# Reading a minibinder's interface with a YdhG-like protein

The target, a YdhG-like domain-containing protein from Actinomycetota: MTPKTMPTDVPVEEFLATLDARRSAEGARLVELFRSETGADAVMWGPTMIGFGQYAYRYASGHEGVWPRAAFSPRKAKLSFYGLQTHPEAAALLERLGPHTTGVDCVYVNRLDAIDEDVLRELVRLSWATTEERAV

The starting design, a 64-residue minibinder: GKELTLKISAIRDDDGGFIADFRLSGYPEAPEAVDIDTPEELEKYIKEMKAYAEKVQAEEEKAQ

Predicted complex (target, then binder):
Amino acid sequence: MTPKTMPTDVPVEEFLATLDARRSAEGARLVELFRSETGADAVMWGPTMIGFGQYAYRYASGHEGVWPRAAFSPRKAKLSFYGLQTHPEAAALLERLGPHTTGVDCVYVNRLDAIDEDVLRELVRLSWATTEERAV
Amino acid sequence: GKELTLKISAIRDDDGGFIADFRLSGYPEAPEAVDIDTPEELEKYIKEMKAYAEKVQAEEEKAQ
């Protein structure tokens, strides 16, 4: 049973300090990149996801909650990026991003220094825009 | 009623493990992607996500 991922009060810098040196530096760089494109502060969501902003959702069943408008997670094997495939223009940008793989939702990158950060900024900006009407 | 589609991805990494995510159609959020070390753990993950999808499907049908 998967627990529902929620915002926490764990400082992002504290989480980054638990990672190896490369992941920690990549995470810090990505926090600044995401802050720049979103205007939001970084918040830990669950144990490993770093989220920016939030939006509300509600289902017919009455289930409701919040999800980050933009997010990434520095994982052991890969950096995981959430929501980068939603916008119709995202596919073209992903072709220019550099080495990556795609899951159902996530885009995975092995190393930050292997991809084009300007393309990543565009993808984050598009992801951010898709949830503007539901932002809370 | 409304039919939900479960999609799961598991991508093998260079160390022999996996990274997996999933999505139910019609639901906006994706659960956190997970690191999975072994094929046995991957099988467990898939089983748990299928059970979750069945639970959600049942709740949606009940609400209608």
């Amino acid at each position: 049973m998967t627990p529902k991922t929620m915002p926490t009060d764990v400082p992002v810098e504290e989480f980054l300090a638990t990672l190896d040196a490369r992941r920690s530096a990549e995470g810090a760089r990505l926090v600044e990149l995401f802050r720049s494109e979103t205007g939001a502060d970084a918040v830990m969501w669950g144990p490993t996801m770093i989220g920016f902003g939030q939006y509300a959702y509600r289902y017919a069943s009455g289930h409701e909650g919040v999800w980050p408008r933009a997010a990434f997670s520095p994982r052991k094997a890969k950096l995981s990026f959430y929501g980068l495939q939603t916008h119709p223009e995202a596919a073209a940008l992903l072709e220019r991003l550099g080495p990556h793989t795609t899951g159902v939702d996530c885009v995975y990158v092995n190393r930050l220094d292997a991809i084009d950060e300007d393309v990543l900024r565009e993808l984050v900006r598009l992801s951010w825009a898709t949830t503007e009407e539901r932002a809370v | 009623g409304k039919e939900l589609t479960l999609k799961i991805s598991a991508i093998r990494d260079d160390d022999g493990g996996f990274i997996a995510d999933f999505r139910l159609s019609g639901y906006p959020e994706a659960p956190e992607a997970v690191d999975i070390d072994t094929p046995e753990e991957l099988e467990k993950y898939i089983k748990e996500m299928k059970a979750y999808a069945e639970k959600v499907q049942a709740e949606e049908e009940k609400a209608q």

The site centres on a target loop running from Gly103 through Val104 and Asp105 to Cys106, with Tyr108 on the strand that follows. The binder's first two strands lie against this surface and reach a basic patch around the target's Arg75 and Lys78. A binder loop meets the target's aromatic Tyr57, Tyr59 and Trp67, and the end of the binder's helix rests on target Ser61.

All structures and binding effects described here come from computational predictions, with no laboratory measurement. Each mutant is made from the best design so far and compared with it.

## The first strand and the binder's loop

The first mutant, Lys7Glu, leaves predicted binding about where it was. Position 7 sits on the binder's first strand and rests against target Val104 with either side chain. Lysine and glutamate both have a hydrocarbon stretch below the charged tip, which may be all that a valine neighbour needs. The starting design is kept.

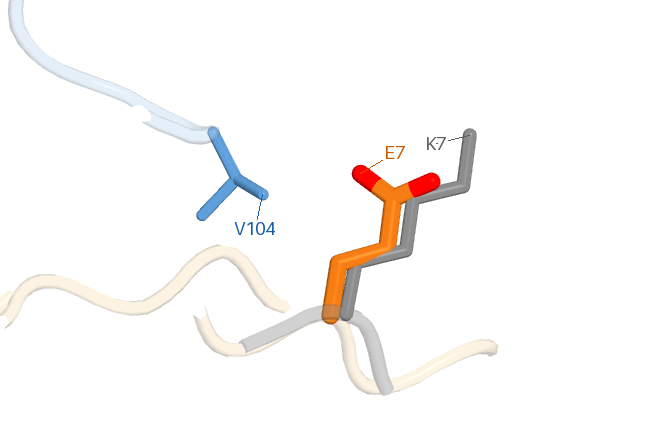
Lys7Glu beside target Val104, with the old side chain in gray, the new one in orange and the target in blue. In every panel, a dashed line is a polar contact in that particular model; a bond that most other predictions lack is treated as absent in the text.

Next, Lys7Glu comes together with Asp13Asn, Gly26Asn and Glu29Pro, and the modelled interface improves. On the first strand, positions 7 and 13 keep their respective contacts with target Val104 and Ala77. In the binder's loop, Gly26 only grazes target Tyr59, and its replacement has no consistent partner. Pro29 gives up glutamate's hydrogen bond to that tyrosine but still lies against target Tyr57 and Trp67. Binder Asp21 also loses its hydrogen bond to target Tyr108.

A nonpolar residue at 29 plausibly suits the aromatic rings better than a charged one, although the gain cannot be assigned to any one mutation. All four are carried forward.

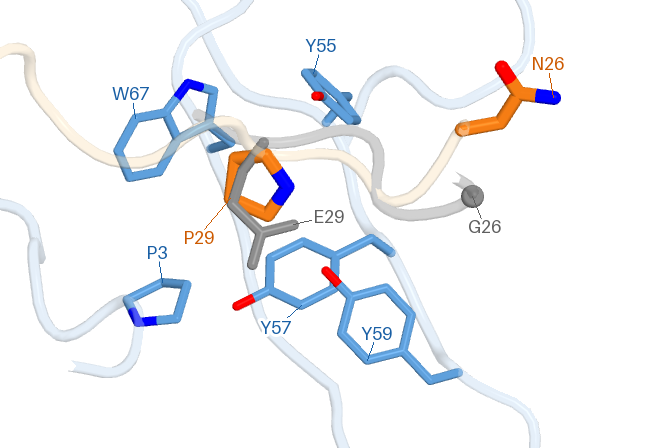
Glu29Pro and Gly26Asn with the target's Tyr55, Tyr57, Tyr59 and Trp67.

Ala30Lys, in the same loop, makes no appreciable difference to predicted binding. The lysine keeps alanine's contact with target Asp105 and adds a salt bridge to it, while the backbone of binder Asn26 gains a hydrogen bond to target Tyr59. Pairing charges means shedding water and restraining a flexible side chain, costs that may cancel the benefit here. Ala30 stays.

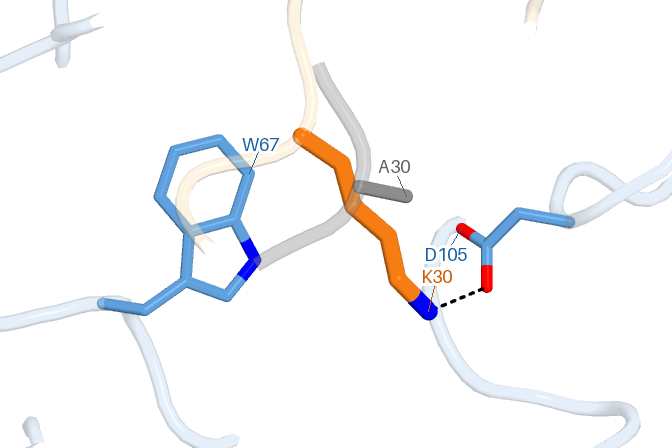
Ala30Lys with the target's Asp105 and Trp67.

## Around the target's Tyr108 and basic patch

Ala20Lys, on the second strand, is predicted to diminish binding sharply. The alanine makes only glancing contact with target Tyr108, yet with lysine the binder can no longer be placed reliably on the target. Side chains alternate sides along a strand, and binder residues 19 and 21 face the target, so residue 20 probably points toward the binder's own core. A long, charged side chain there could disrupt the fold. The mutation is dropped.

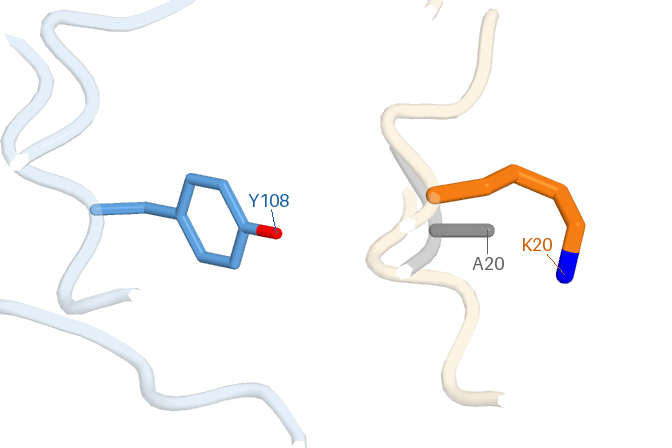
Ala20Lys with target Tyr108.

With Ile11Leu, Glu32Met, Val34Arg and Glu60His together, the modelled interface deteriorates. Leu11 keeps the first strand's contact with target Tyr108. In the loop, Met32 retains target Met49 and also reaches Thr5 and Pro47, while position 34 on the third strand remains marginal to the interface.

The losses are mainly polar. On the helix, His60 lacks glutamate's hydrogen bonds to target Ser61 and the Ala60 backbone, and the backbone of binder Ala33 lets go of target Arg75. These losses may outweigh the added packing, but the four effects cannot be separated. None of the mutations is kept.

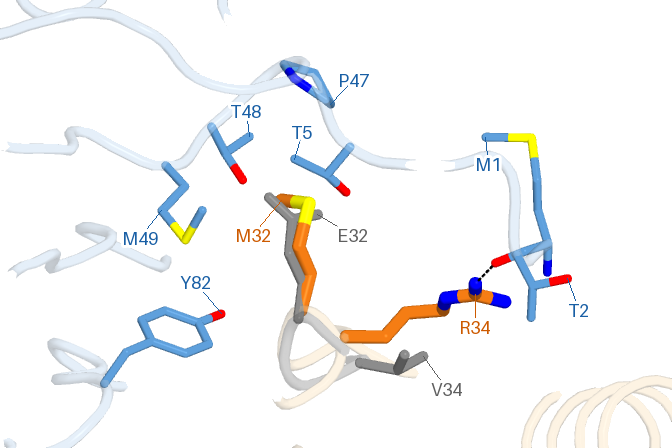
Glu32Met and Val34Arg with target residues including Thr2, Thr5, Pro47 and Met49.

Asn13Tyr is predicted to diminish binding. Asparagine at this first-strand position touches target Ala77, and tyrosine extends that contact to Lys78. The extra contact does not explain the decline, though a bulky ring may be awkward to fit beside this target loop. Asn13 remains.

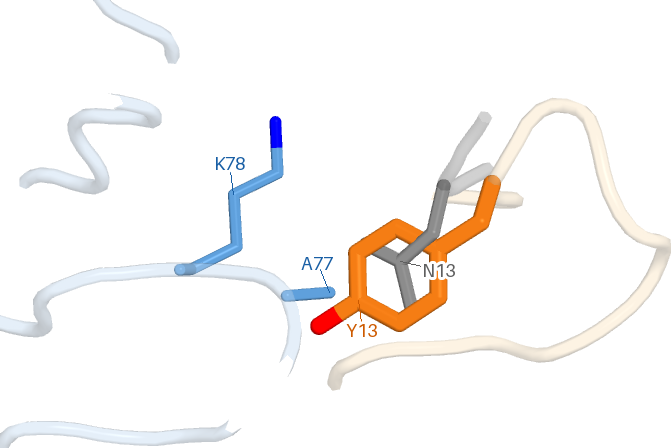
Asn13Tyr with the target's Ala77 and Lys78.

## Between the target's Val104 and Arg75

Glu7Lys restores the starting residue, and the modelled interface is about as good as before. The contact with target Val104 persists, and the backbone of binder Asn26 picks up a hydrogen bond to target Tyr59. The charge swap is now neutral in both directions, which suggests that the earlier four-mutation gain comes from among the other three changes. The best design so far keeps Glu7.

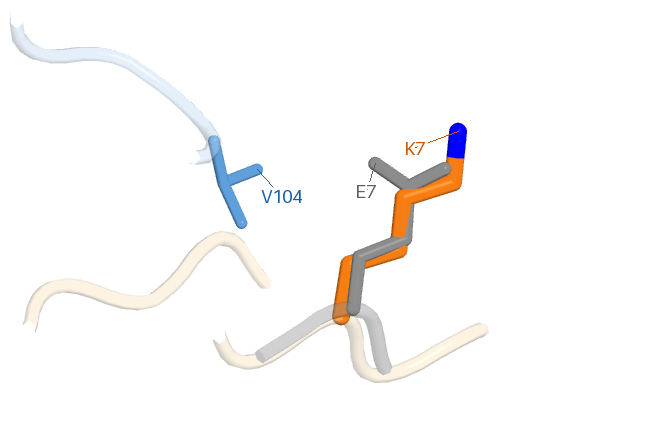
Glu7Lys next to target Val104.

The modelled interface deteriorates with Ala33Pro, just before the binder's third strand. Alanine sits against target Tyr108 and uses its backbone to hydrogen-bond with target Arg75 and Tyr82. Proline keeps the Arg75 bond and touches the target's Tyr82, Cys106 and Tyr108, but the hydrogen bond to Tyr82 disappears.

Proline has no backbone NH to donate, which is a likely cause. New hydrogen bonds from binder Asp21 to target Tyr108 and from binder Glu32 to target Thr5 apparently do not compensate, and Ala33 is retained.

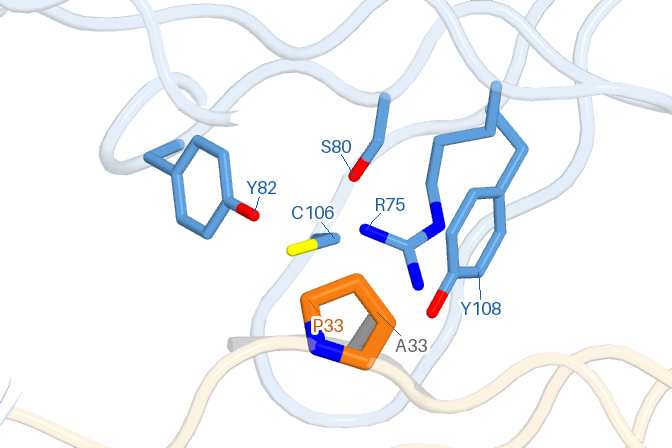
Ala33Pro among the target's Arg75, Tyr82, Cys106 and Tyr108.

Glu7Thr leaves predicted binding essentially unchanged. The short, uncharged threonine meets target Val104 just as glutamate and lysine do, so this contact seems to demand neither a particular length nor a particular charge. Glu7 stays.

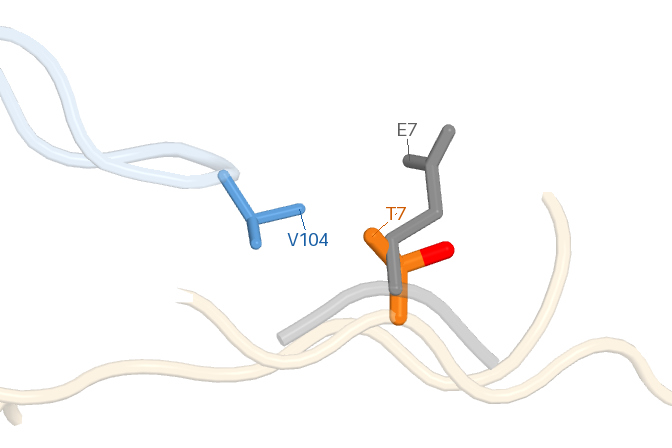
Glu7Thr alongside target Val104.

The combination of Ile11His, Tyr27Val, Asp35Glu and Tyr45Phe is predicted to diminish binding. His11 still meets target Tyr108 and adds a hydrogen bond to the backbone of target Thr102. In the loop, Val27 remains against target Tyr59. On the third strand, Glu35 preserves the salt bridge to target Arg75, lies against that side chain and bonds to the backbone of target Lys76. Helix position 45 has no lasting contact with the target in either form.

These contacts offer no clear explanation. A more polar residue at 11 or a smaller one at 27 might pack less well, but neither is tested alone. The mutant is set aside.

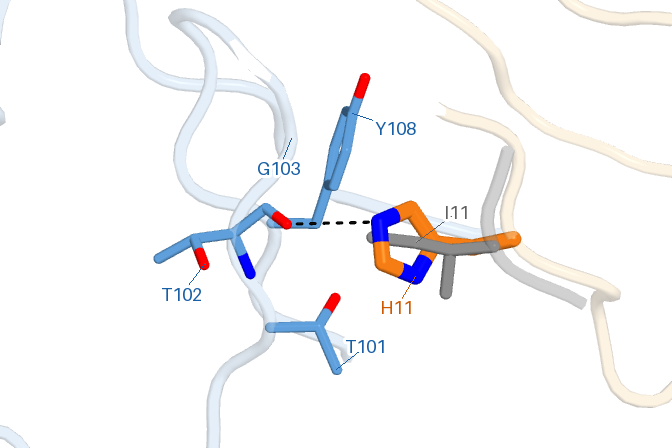
Ile11His with the target's Thr101, Thr102, Gly103 and Tyr108.

## The helix end and the aromatic patch

Predicted binding holds steady with Glu60Met. Near the end of the binder's helix, glutamate hydrogen-bonds to target Ser61 and the Ala60 backbone, whereas methionine simply leans on Ser61. Those bonds appear dispensable, perhaps because water can replace them. That also cautions against blaming their loss for the decline of the mutant containing Glu60His. Glu60 is kept.

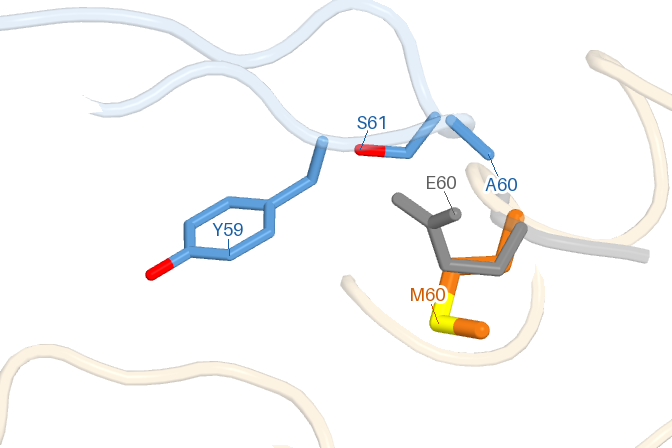
Glu60Met with the target's Tyr59, Ala60 and Ser61.

With Pro29Val, the modelled interface neither improves nor deteriorates appreciably. Valine lies against target Tyr57 and Trp67 as proline does. Proline's rigid ring therefore seems unnecessary at this loop position, where another compact nonpolar side chain serves about as well. Pro29 remains.

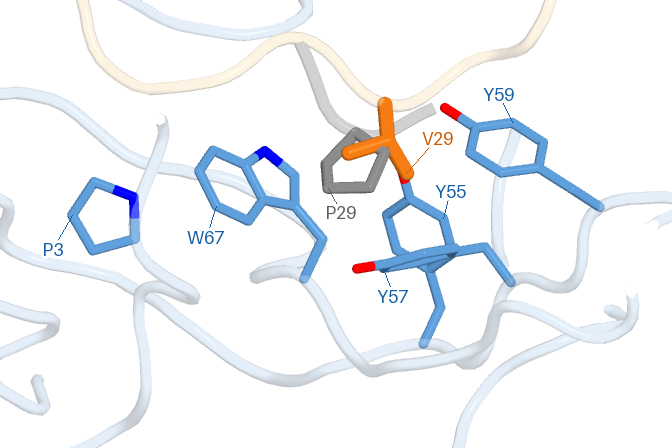
Pro29Val with the target's Tyr55, Tyr57, Tyr59 and Trp67.

## Along the binder's second strand

Phe22Ile is predicted to boost binding. Phenylalanine only skims target Val104, and isoleucine only skims Val104 and Asp105. Elsewhere, binder Glu32 gains contact with target Thr5, while binder Asp21 comes close to the like charge of target Asp105.

Direct contacts do little to explain the gain. Isoleucine branches close to the backbone and favors strand conformations, so it may help by settling the binder's own structure. This mutant becomes the best design so far.

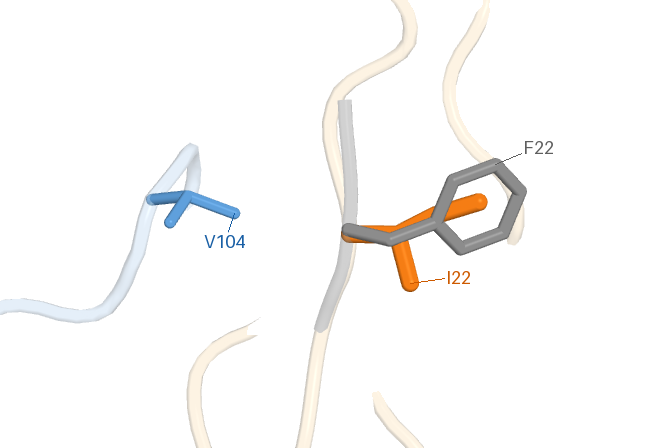
Phe22Ile with target Val104.

Ile19Leu causes the modelled interface to deteriorate. Both residues sit against target Lys78 and Tyr108, so a change of partners is not the reason. The two side chains are equal in size but branch at different points, and isoleucine may fit this surface or support the strand better. Ile19 stays.

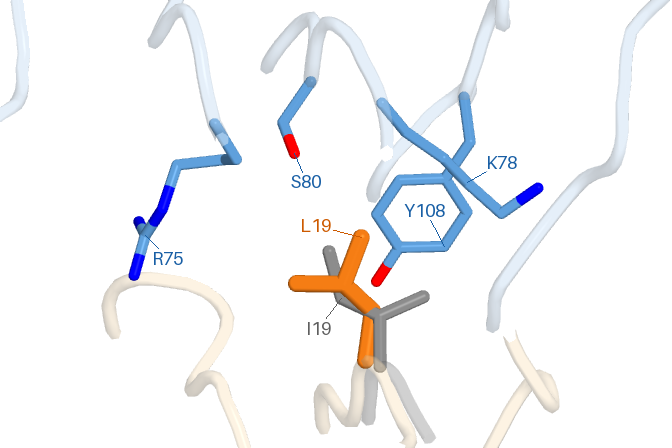
Ile19Leu among the target's Arg75, Lys78, Ser80 and Tyr108.

The modelled interface improves with Arg23Met. In the best design so far, arginine touches target Val104 and hydrogen-bonds to its backbone. Methionine gives up that bond and lies against both Val104 and Asp105, and the close approach between binder Asp21 and target Asp105 goes away. Better nonpolar packing and less charge repulsion could both contribute. Met23 is carried forward.

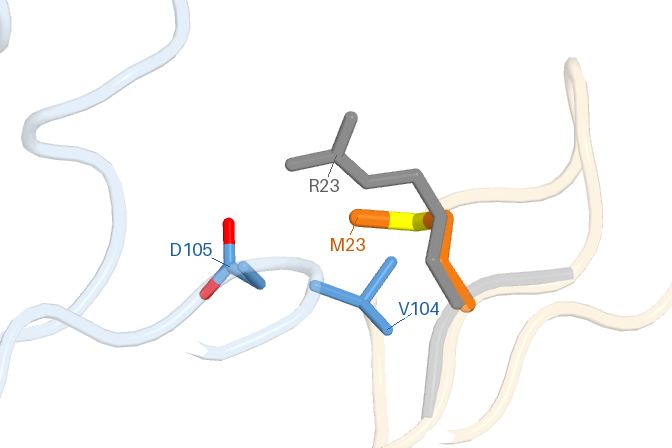
Arg23Met with the target's Val104 and Asp105.

A mutant combining Ile22Trp, Met23Arg, Tyr27Gln and Ala30Met is predicted to diminish binding greatly. Trp22, like isoleucine, hardly reaches target Val104. Arg23 regains its hydrogen bond to that residue's backbone but loses the contact with target Asp105. In the loop, Gln27 stays against target Tyr59 and bonds to it, giving up tyrosine's hydrogen bond to target His63, while Met30 keeps alanine's contact with Asp105. On the binder's helix, Lys55 and Ala63 lose touch with target Met1 and Ala60, respectively.

The mutant undoes a favorable change at 23 and returns a large ring to 22. Both are plausible contributors, though their shares are unknown. All four mutations are discarded.

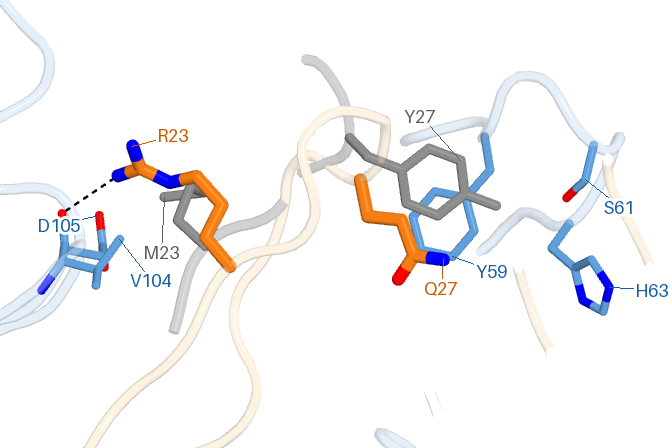
Tyr27Gln and Met23Arg with the target's Tyr59, His63, Val104 and Asp105.

## The whole interface

The best design overall carries Lys7Glu, Asp13Asn, Phe22Ile, Arg23Met, Gly26Asn and Glu29Pro. Its complex is modelled with confidence, and its predicted binding is far better than that of the starting design.

Its sequence: GKELTLEISAIRNDDGGFIADIMLSNYPPAPEAVDIDTPEELEKYIKEMKAYAEKVQAEEEKAQ

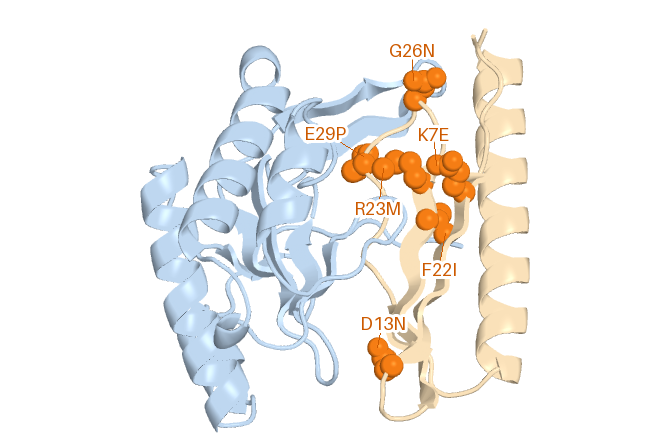
The final complex, with the target in pale blue, the binder in pale orange and side chains that differ from the start as orange spheres.

The predictions favor a binder that combines well-fitted nonpolar side chains with backbone hydrogen bonds. On the second strand, that means isoleucine at 19 against target Lys78 and Tyr108, and methionine at 23 over target Val104 and Asp105, supported by alanine at 20 and isoleucine at 22. In the loop, they favor alanine at 33, with its backbone free to bond to target Arg75 and Tyr82, and accept proline or valine at 29 against target Tyr57 and Trp67.

Other positions rest on less direct evidence. Binder Asp21 bonds to the target backbone from Val104 to Cys106 but is never varied. Binder Ile11, Tyr27 and Asp35 meet target Tyr108, Tyr59 and Arg75, respectively, and are replaced only in combinations that fare worse. Binder positions 7, 30 and 60 tolerate the single substitutions tried.

The predictions argue against lysine at 20, proline at 33, leucine at 19, tyrosine at 13 and a large aromatic ring at 22. On this target they appear to reward side-chain fit and well-supported strands more reliably than an extra salt bridge or hydrogen bond.